Designing a minibinder against a Stage 0 sporulation protein A homolog

The binder covers one helix of its target, a Stage 0 sporulation protein A homolog from Bacillota, along with the neighboring strand and loops. This surface mixes hydrophobic side chains with a glutamine, a glutamate and two lysines.

Target sequence: MAIRVLVVDDAVFMRTVLKKMLVEDGYEVCGEAGNGLEAIKLAKELTPDVVTLDITMPEMDGVTALPKIMEVSPNSKVIMCSAMGQQPMVVEAIKNGAKDFIVKPFQKARVVQAIENVMSK

Starting binder, 87 residues: SMEAIMQSVFENLVELMNIIKKDEELSNTLLYLARKLFAAETPKQKRKVIREIIALIDKAYKKAKEEHKPRLKKIRKEVKELLEMVN

Modelled complex:
């Protein structure tokens, strides 16, 4: 019933901020991951509707994790999370299958819009 | 601001990539131009790259399925308007 979101970011603070925004708008946060390897495992286990995927992470970054997440959870829509200065990496991620992006610091209206956009695609 | 203008250009590049990503030549060219735009330091350099992006959109339009042409036309219009704002 609720859209199920896997939140992937190595920064606990960033995950906490995004989770609060998502829950307030009626989304379910079904899991959290701190790196790309954990994200792949949880995407396979949880089969989320949406994955919010940060680019820069230890162990495995988001651009590298993206195709594997899509392989193990092909119905998941991936939204890239970027910092300023990562715009070309966002364009690369879209080429490789991500559906949209959001920029830090997060704005709730843009986060909600991104989820609505990818769920309609 | 220049920062806001460039962010809007990159948003249009994301939308463009969503349309052309299965075309290897076009998508590789777009990725190259996105990197070049990001590296451009002066308004003159940025305008030059944005004009190359418009040329790429025109190539994509000629190759596109009819269902994608309205979106490409909209992207072209927005990018051209943004080009005119780069000073």
């Amino acid at each position: 019933m609720a859209i199920r979101v896997l939140v992937v970011d190595d920064a606990v603070f960033m995950r906490t901020v995004l989770k609060k925004m998502l829950v307030e708008d009626g989304y379910e946060v079904c899991g959290e991951a701190g790196n790309g390897l954990e994200a792949i495992k949880l995407a396979k286990e949880l089969t989320p509707d949406v994955v919010t995927l940060d680019i820069t992470m230890p162990e495995m970054d988001g651009v590298t994790a993206l195709p594997k997440i899509m392989e193990v959870s092909p119905n998941s829509k991936v939204i890239m999370c970027s910092a300023m200065g990562q715009q070309p990496m966002v364009v690369e991620a879209i080429k490789n299958g991500a559906k949209d992006f959001i920029v830090k610091p997060f704005q709730k209206a843009r986060v909600v819009q991104a989820i609505e956009n990818v769920m309609s695609k | 601001s220049m920062e806001a203008i460039m962010q809007s250009v990159f948003e249009n590049l994301v939308e463009l990539m969503n349309i052309i990503k299965k075309d290897e030549e076009l998508s590789n060219t777009l990725l190259y131009l996105a990197r070049k735009l990001f590296a451009a330091e002066t308004p003159k350099q940025k305008r030059k790259v944005i004009r190359e992006i418009i040329a790429l959109i025109d190539k994509a339009y000629k190759k596109a399925k009819e269902e994608h042409k309205p979106r490409l036309k909209k992207i072209r219009k927005e990018v051209k308007e943004l080009l005119e704002m780069v000073n």

The binder's first helix lies against target Q87, I94, K95 and F101, and its second against G85, P88, V91, E92 and K95. Every structure and outcome here is a computed prediction, with no measurement behind it. Each step mutates the best design so far, the incumbent, and all mutations are in the binder.

1. Does L31H make binding tighter or looser? Far looser, by prediction. L31, on the second helix, rests against target E92, and with histidine there the binder has no reliable placement. A polar ring probably fits poorly in the leucine's space.

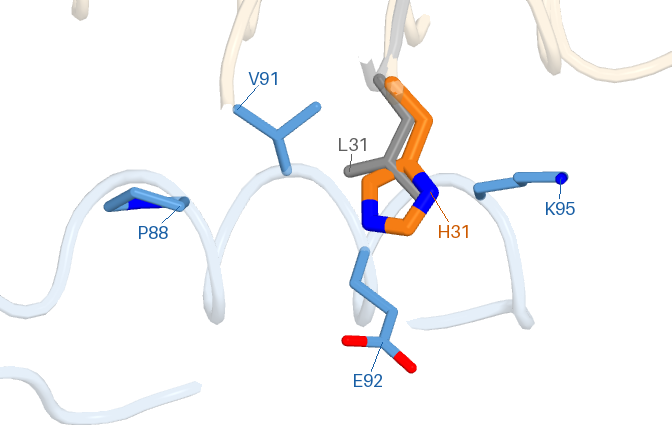
L31H beside target P88, V91, E92 and K95, with the old side chain gray, the new one orange and target residues blue. Each close-up shows one of several predicted models, with close polar atoms joined by dashes; the text goes by what most predictions agree on, which may be fewer bonds.

2. Is M17E likely to reinforce the interaction? No, it is predicted to undermine it badly. M17, on the first helix, lies against target I94 and K95, and the variant finds no convincing pose. Burying a charge beside the isoleucine may cost more than the lysine can repay.

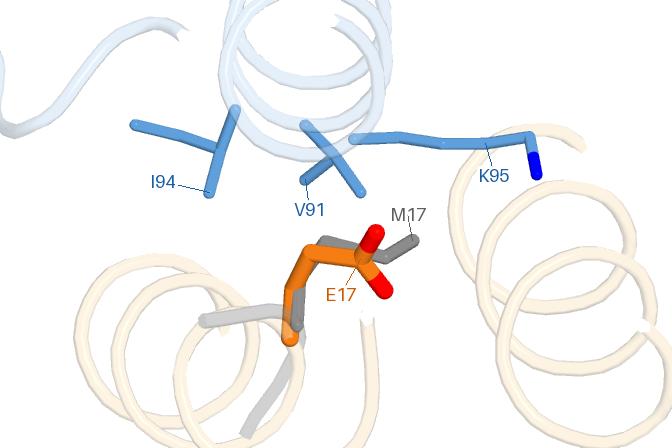
M17E beside target V91, I94 and K95.

3. Which binds more strongly, the incumbent or K21W with F38T? The incumbent, by a wide predicted margin. The binder shifts: position 21 leaves target K95 for P88, while position 38 leaves G85 and P88 and only grazes I94, A98 and K99. Either mutation could be responsible.

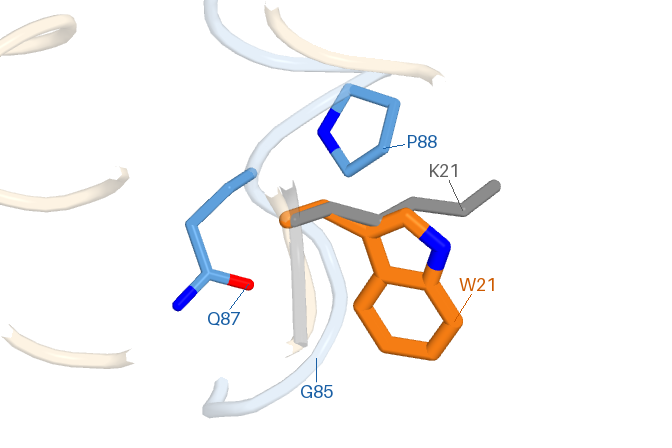
K21W near target G85, Q87 and P88, with the old binder laid onto the new pose.

4. Does E3M reduce affinity? No, predicted affinity increases, and E3M is carried forward. Near the start of the first helix, E3 hardly reaches target M84, whereas methionine settles against it. Two flexible nonpolar side chains plausibly extend the hydrophobic interface.

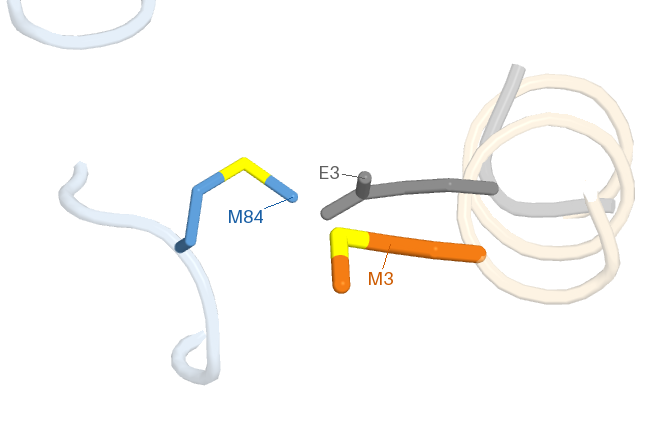
E3M beside target M84.

5. Would L16F bind less well than the incumbent? No, about as well in the model, so it is not kept. Neither side chain at this first-helix position holds a contact with the target. Binder N18 gains one with target I94, without evident benefit.

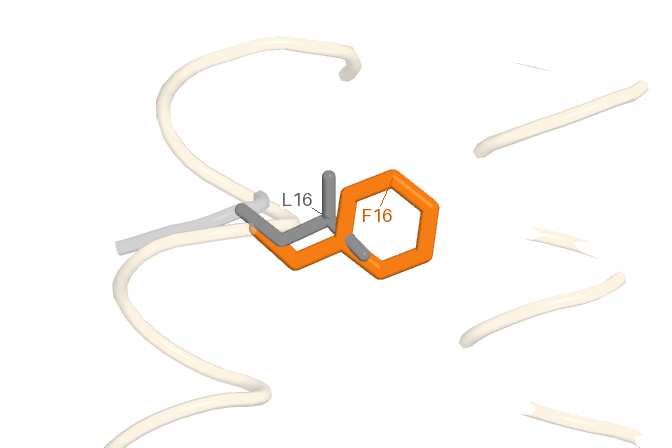
L16F, with no target residue close enough to draw.

6. Does N28Y compromise recognition of the target? Yes, predicted recognition suffers severely. N28, on the second helix, hydrogen-bonds to target K95, and tyrosine leaves the binder without a dependable pose. The ring may be too bulky for this polar contact.

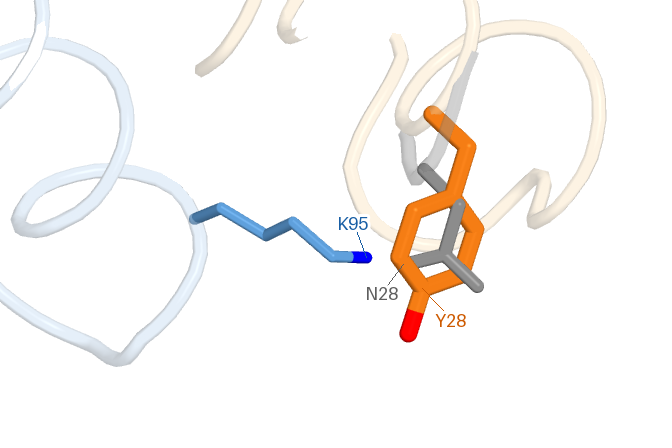
N28Y beside target K95.

7. Does A34T bind more tightly or more loosely than the incumbent? More tightly, by prediction, and it joins E3M. On the second helix, alanine touches target V91, while threonine reaches P88 too, perhaps filling a small gap. Binder F10 also gains target V90, V91 and F101, although binder Q7 loses its hydrogen bond to target Q87 and binder F38 loses target G85.

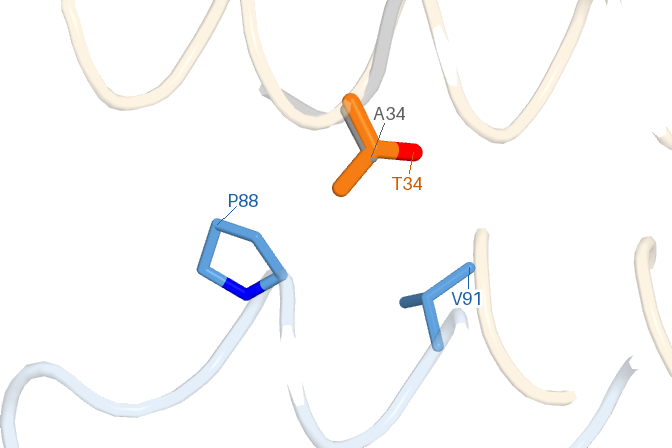
A34T beside target P88 and V91.

8. Is the interaction likely to be reinforced by S27D? No, it is expected to be greatly weakened. S27, on the second helix, sits against target K95. Aspartate could in principle pair with that lysine, yet no reliable pose emerges, suggesting that the site suits a small, neutral side chain.

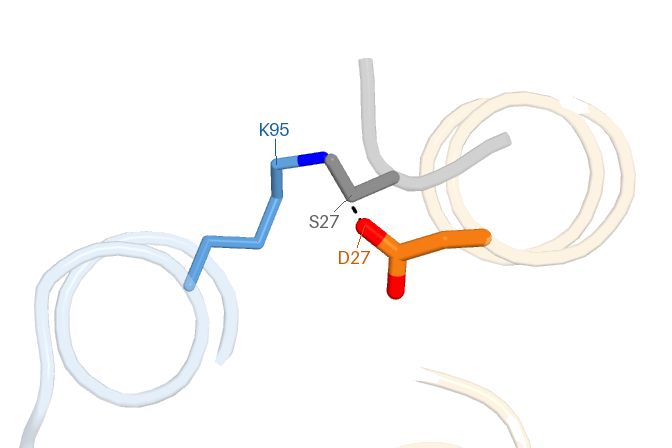
S27D beside target K95.

9. Which binds more strongly, E11Y or the incumbent? Neither; they are predicted to be equivalent, and E11 stays. On the first helix, tyrosine turns a glancing touch on target F101 into packing, and binder Q7 regains its hydrogen bond to target Q87. Added contacts need not improve a design.

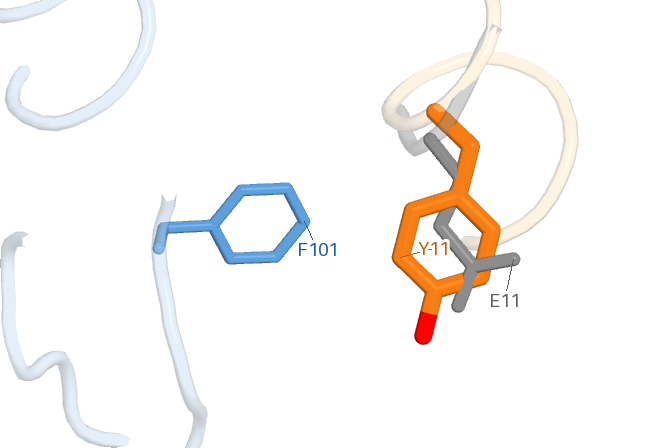
E11Y beside target F101.

10. Does F10Y reduce affinity? Yes, computed affinity decreases. F10, on the first helix, nestles among target Q87, V90, V91 and F101, but tyrosine keeps only Q87. Its hydroxyl is probably unwelcome in this largely nonpolar spot, and binder F38 regaining target G85 does not compensate.

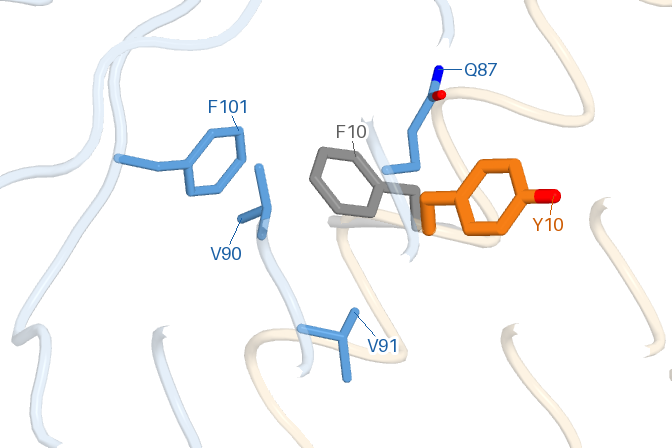
F10Y among target Q87, V90, V91 and F101.

11. Would S27E with N28E bind less well? Yes, less well in the model. E27 still leans on target K95, but E28 loses the asparagine's hydrogen bond to it. Neither forms a salt bridge, perhaps because glutamate places its charge too far out.

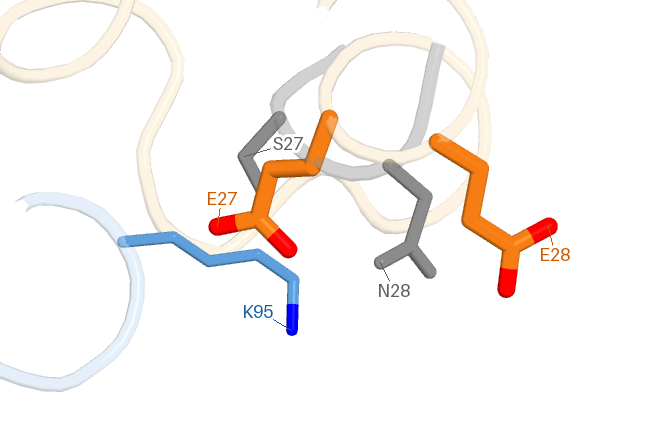
S27E and N28E beside target K95.

12. Does S27T with L31Y compromise recognition? Yes, the predicted loss is large. S27 meets target K95 and L31 now meets V91 and E92, but the variant cannot be placed with confidence. Both mutations add bulk, so crowding at either site is plausible.

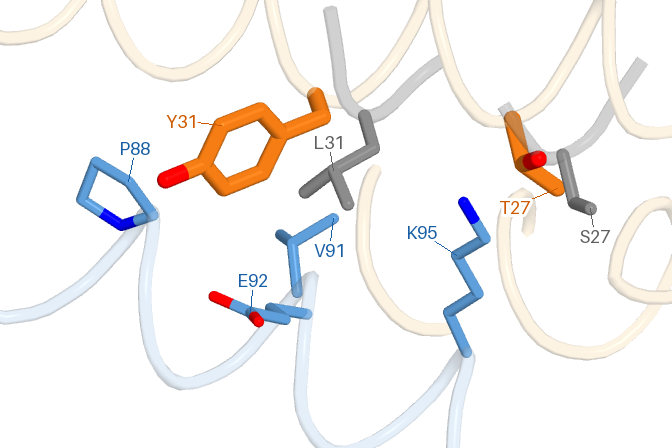
L31Y and S27T beside target P88, V91, E92 and K95.

13. Does N28D tighten or loosen binding? Neither; modelled binding is about the same, and N28 stays. The hydrogen bond to target K95 becomes a salt bridge, and binder K21 also packs against that lysine. Aspartate matches asparagine in size, so reach may matter more here than charge.

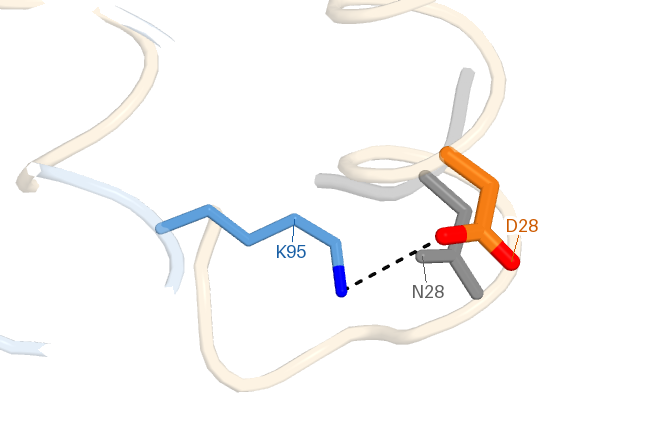
N28D beside target K95.

14. Is F10M likely to reinforce the interaction? No, the prediction leaves it much as it is, and F10 stays. Methionine keeps target Q87, V90, V91 and F101, suggesting that nonpolar bulk matters more than a ring. Binder Q7 and E11 gain packing on target F101, and binder N18 hydrogen-bonds to the backbone of target K99, for no net gain.

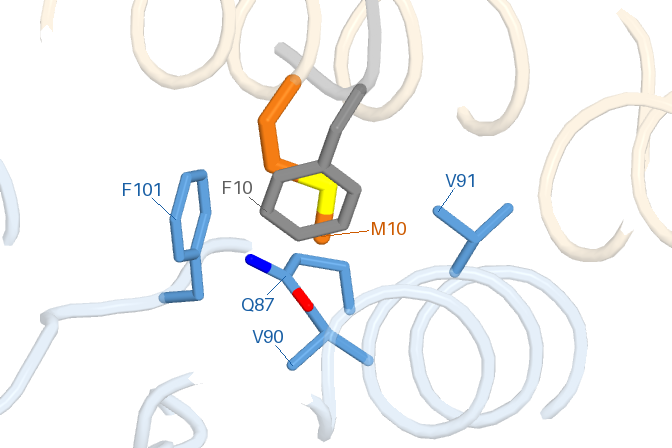
F10M among target Q87, V90, V91 and F101.

15. How does V14L with L31F rank against the incumbent? The incumbent is predicted to bind far more strongly. V14, on the first helix, fits against target I94 and F101, and L31 against V91 and E92. Enlarging both leaves no trustworthy pose, possibly by overfilling one site or both.

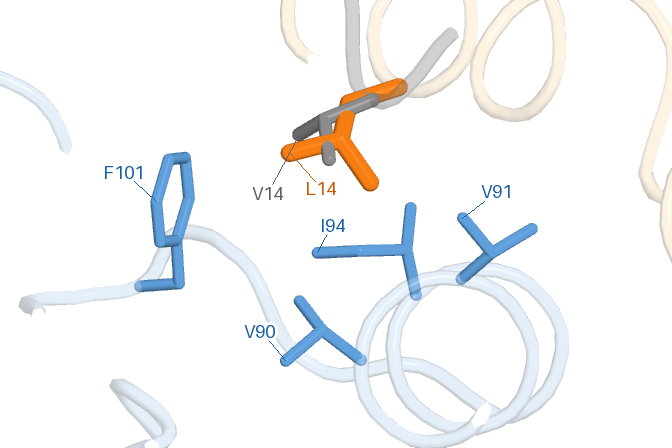
V14L among target V90, V91, I94 and F101.

16. Does T34W reduce affinity? Yes, predicted affinity falls sharply. Threonine tucks against target P88 and V91, whereas tryptophan yields no credible complex. A gap that accepts a little more than alanine probably cannot hold a double ring.

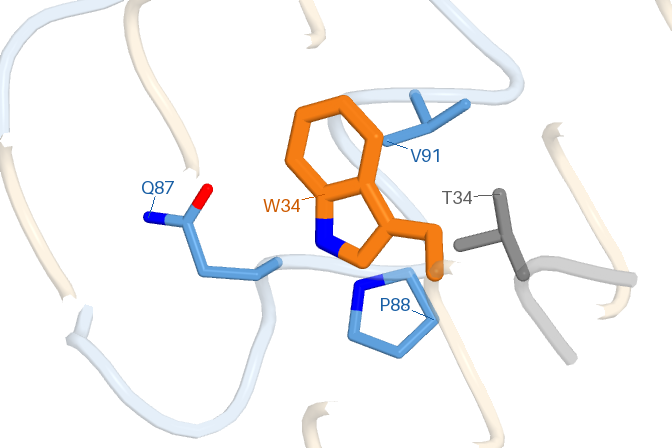
T34W beside target Q87, P88 and V91.

17. Would M3L with F38V bind less well? Yes, far less well, by prediction. Position 3 loses target M84, position 38 loses Q87 and P88, and the salt bridge from binder R35 to target E92 disappears. The shorter side chains may fail to reach, though their separate effects are unknown.

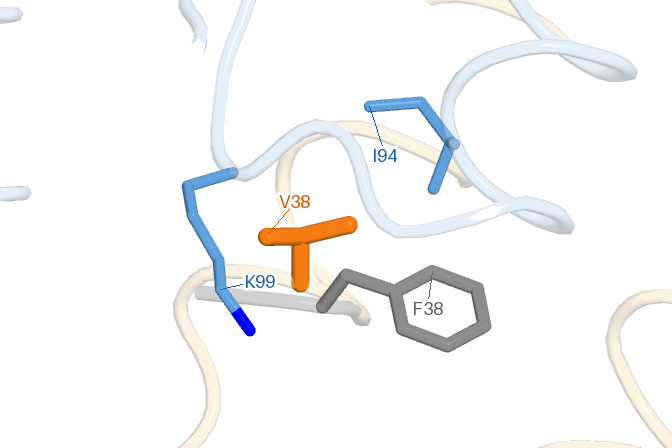
F38V near target I94 and K99, with the old binder laid onto the new pose.

18. Does F10Y with L31F compromise recognition? Yes, modelled recognition is much poorer. F10 and L31 both touch target V91 in the incumbent, and the variant has no settled pose. F10Y alone does less harm in step 10, so L31F probably adds to the damage.

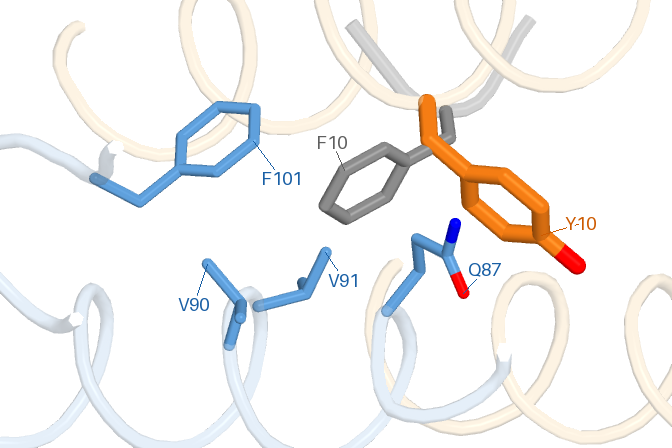
F10Y among target Q87, V90, V91 and F101.

19. Does Q7F with K21R bind more tightly or more loosely? More tightly, by prediction, and both are kept. On the first helix, Q7 only brushes target Q87, whereas phenylalanine lies against the strand's hydrophobic F101 and V103. R21, like the lysine it replaces, sits near the positive charge of target K99, but it also packs against K95 and hydrogen-bonds to the backbone of I94 and A98. Either mutation, or both, may explain the gain.

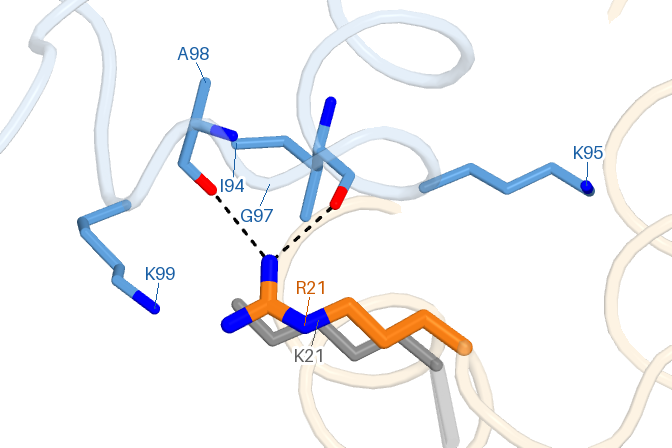
K21R beside target I94, K95, G97, A98 and K99.

The best design of the series carries E3M, Q7F, K21R and A34T. It ranks far above the start, and its interface is predicted with confidence.

Final sequence: SMMAIMFSVFENLVELMNIIRKDEELSNTLLYLTRKLFAAETPKQKRKVIREIIALIDKAYKKAKEEHKPRLKKIRKEVKELLEMVN

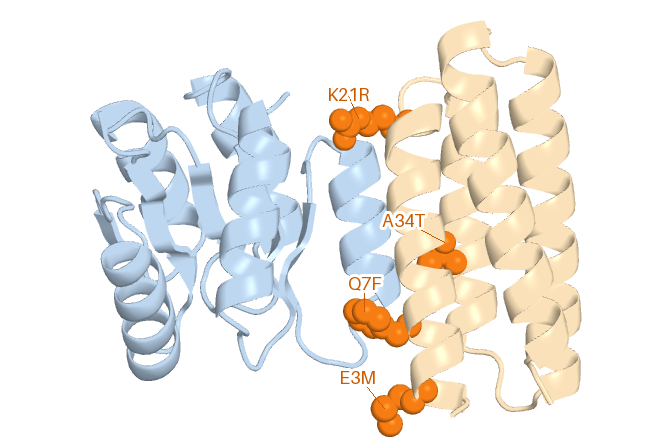
The final complex, with the target pale blue, the binder pale orange and side chains that differ from the start as orange spheres.

On the binder's first helix, the predictions favor a nonpolar face: methionine at 3 for target M84, phenylalanine or methionine at 10 for V90, V91 and F101, valine at 14 for I94 and F101, and methionine at 17 for V91, I94 and K95. They also favor, as a pair, phenylalanine at 7 against the target's strand and arginine at 21 against its backbone.

On the second helix, they favor serine at 27 and asparagine or aspartate at 28 beside target K95, leucine at 31 against V91 and E92, and threonine at 34 against P88 and V91. The best design also retains R35, paired with target E92, and F38, against target Q87 and P88.

The predictions argue against rings at binder positions 28, 31 and 34, tyrosine at 10, and acidic side chains at 17 or 27, even with a target lysine close by.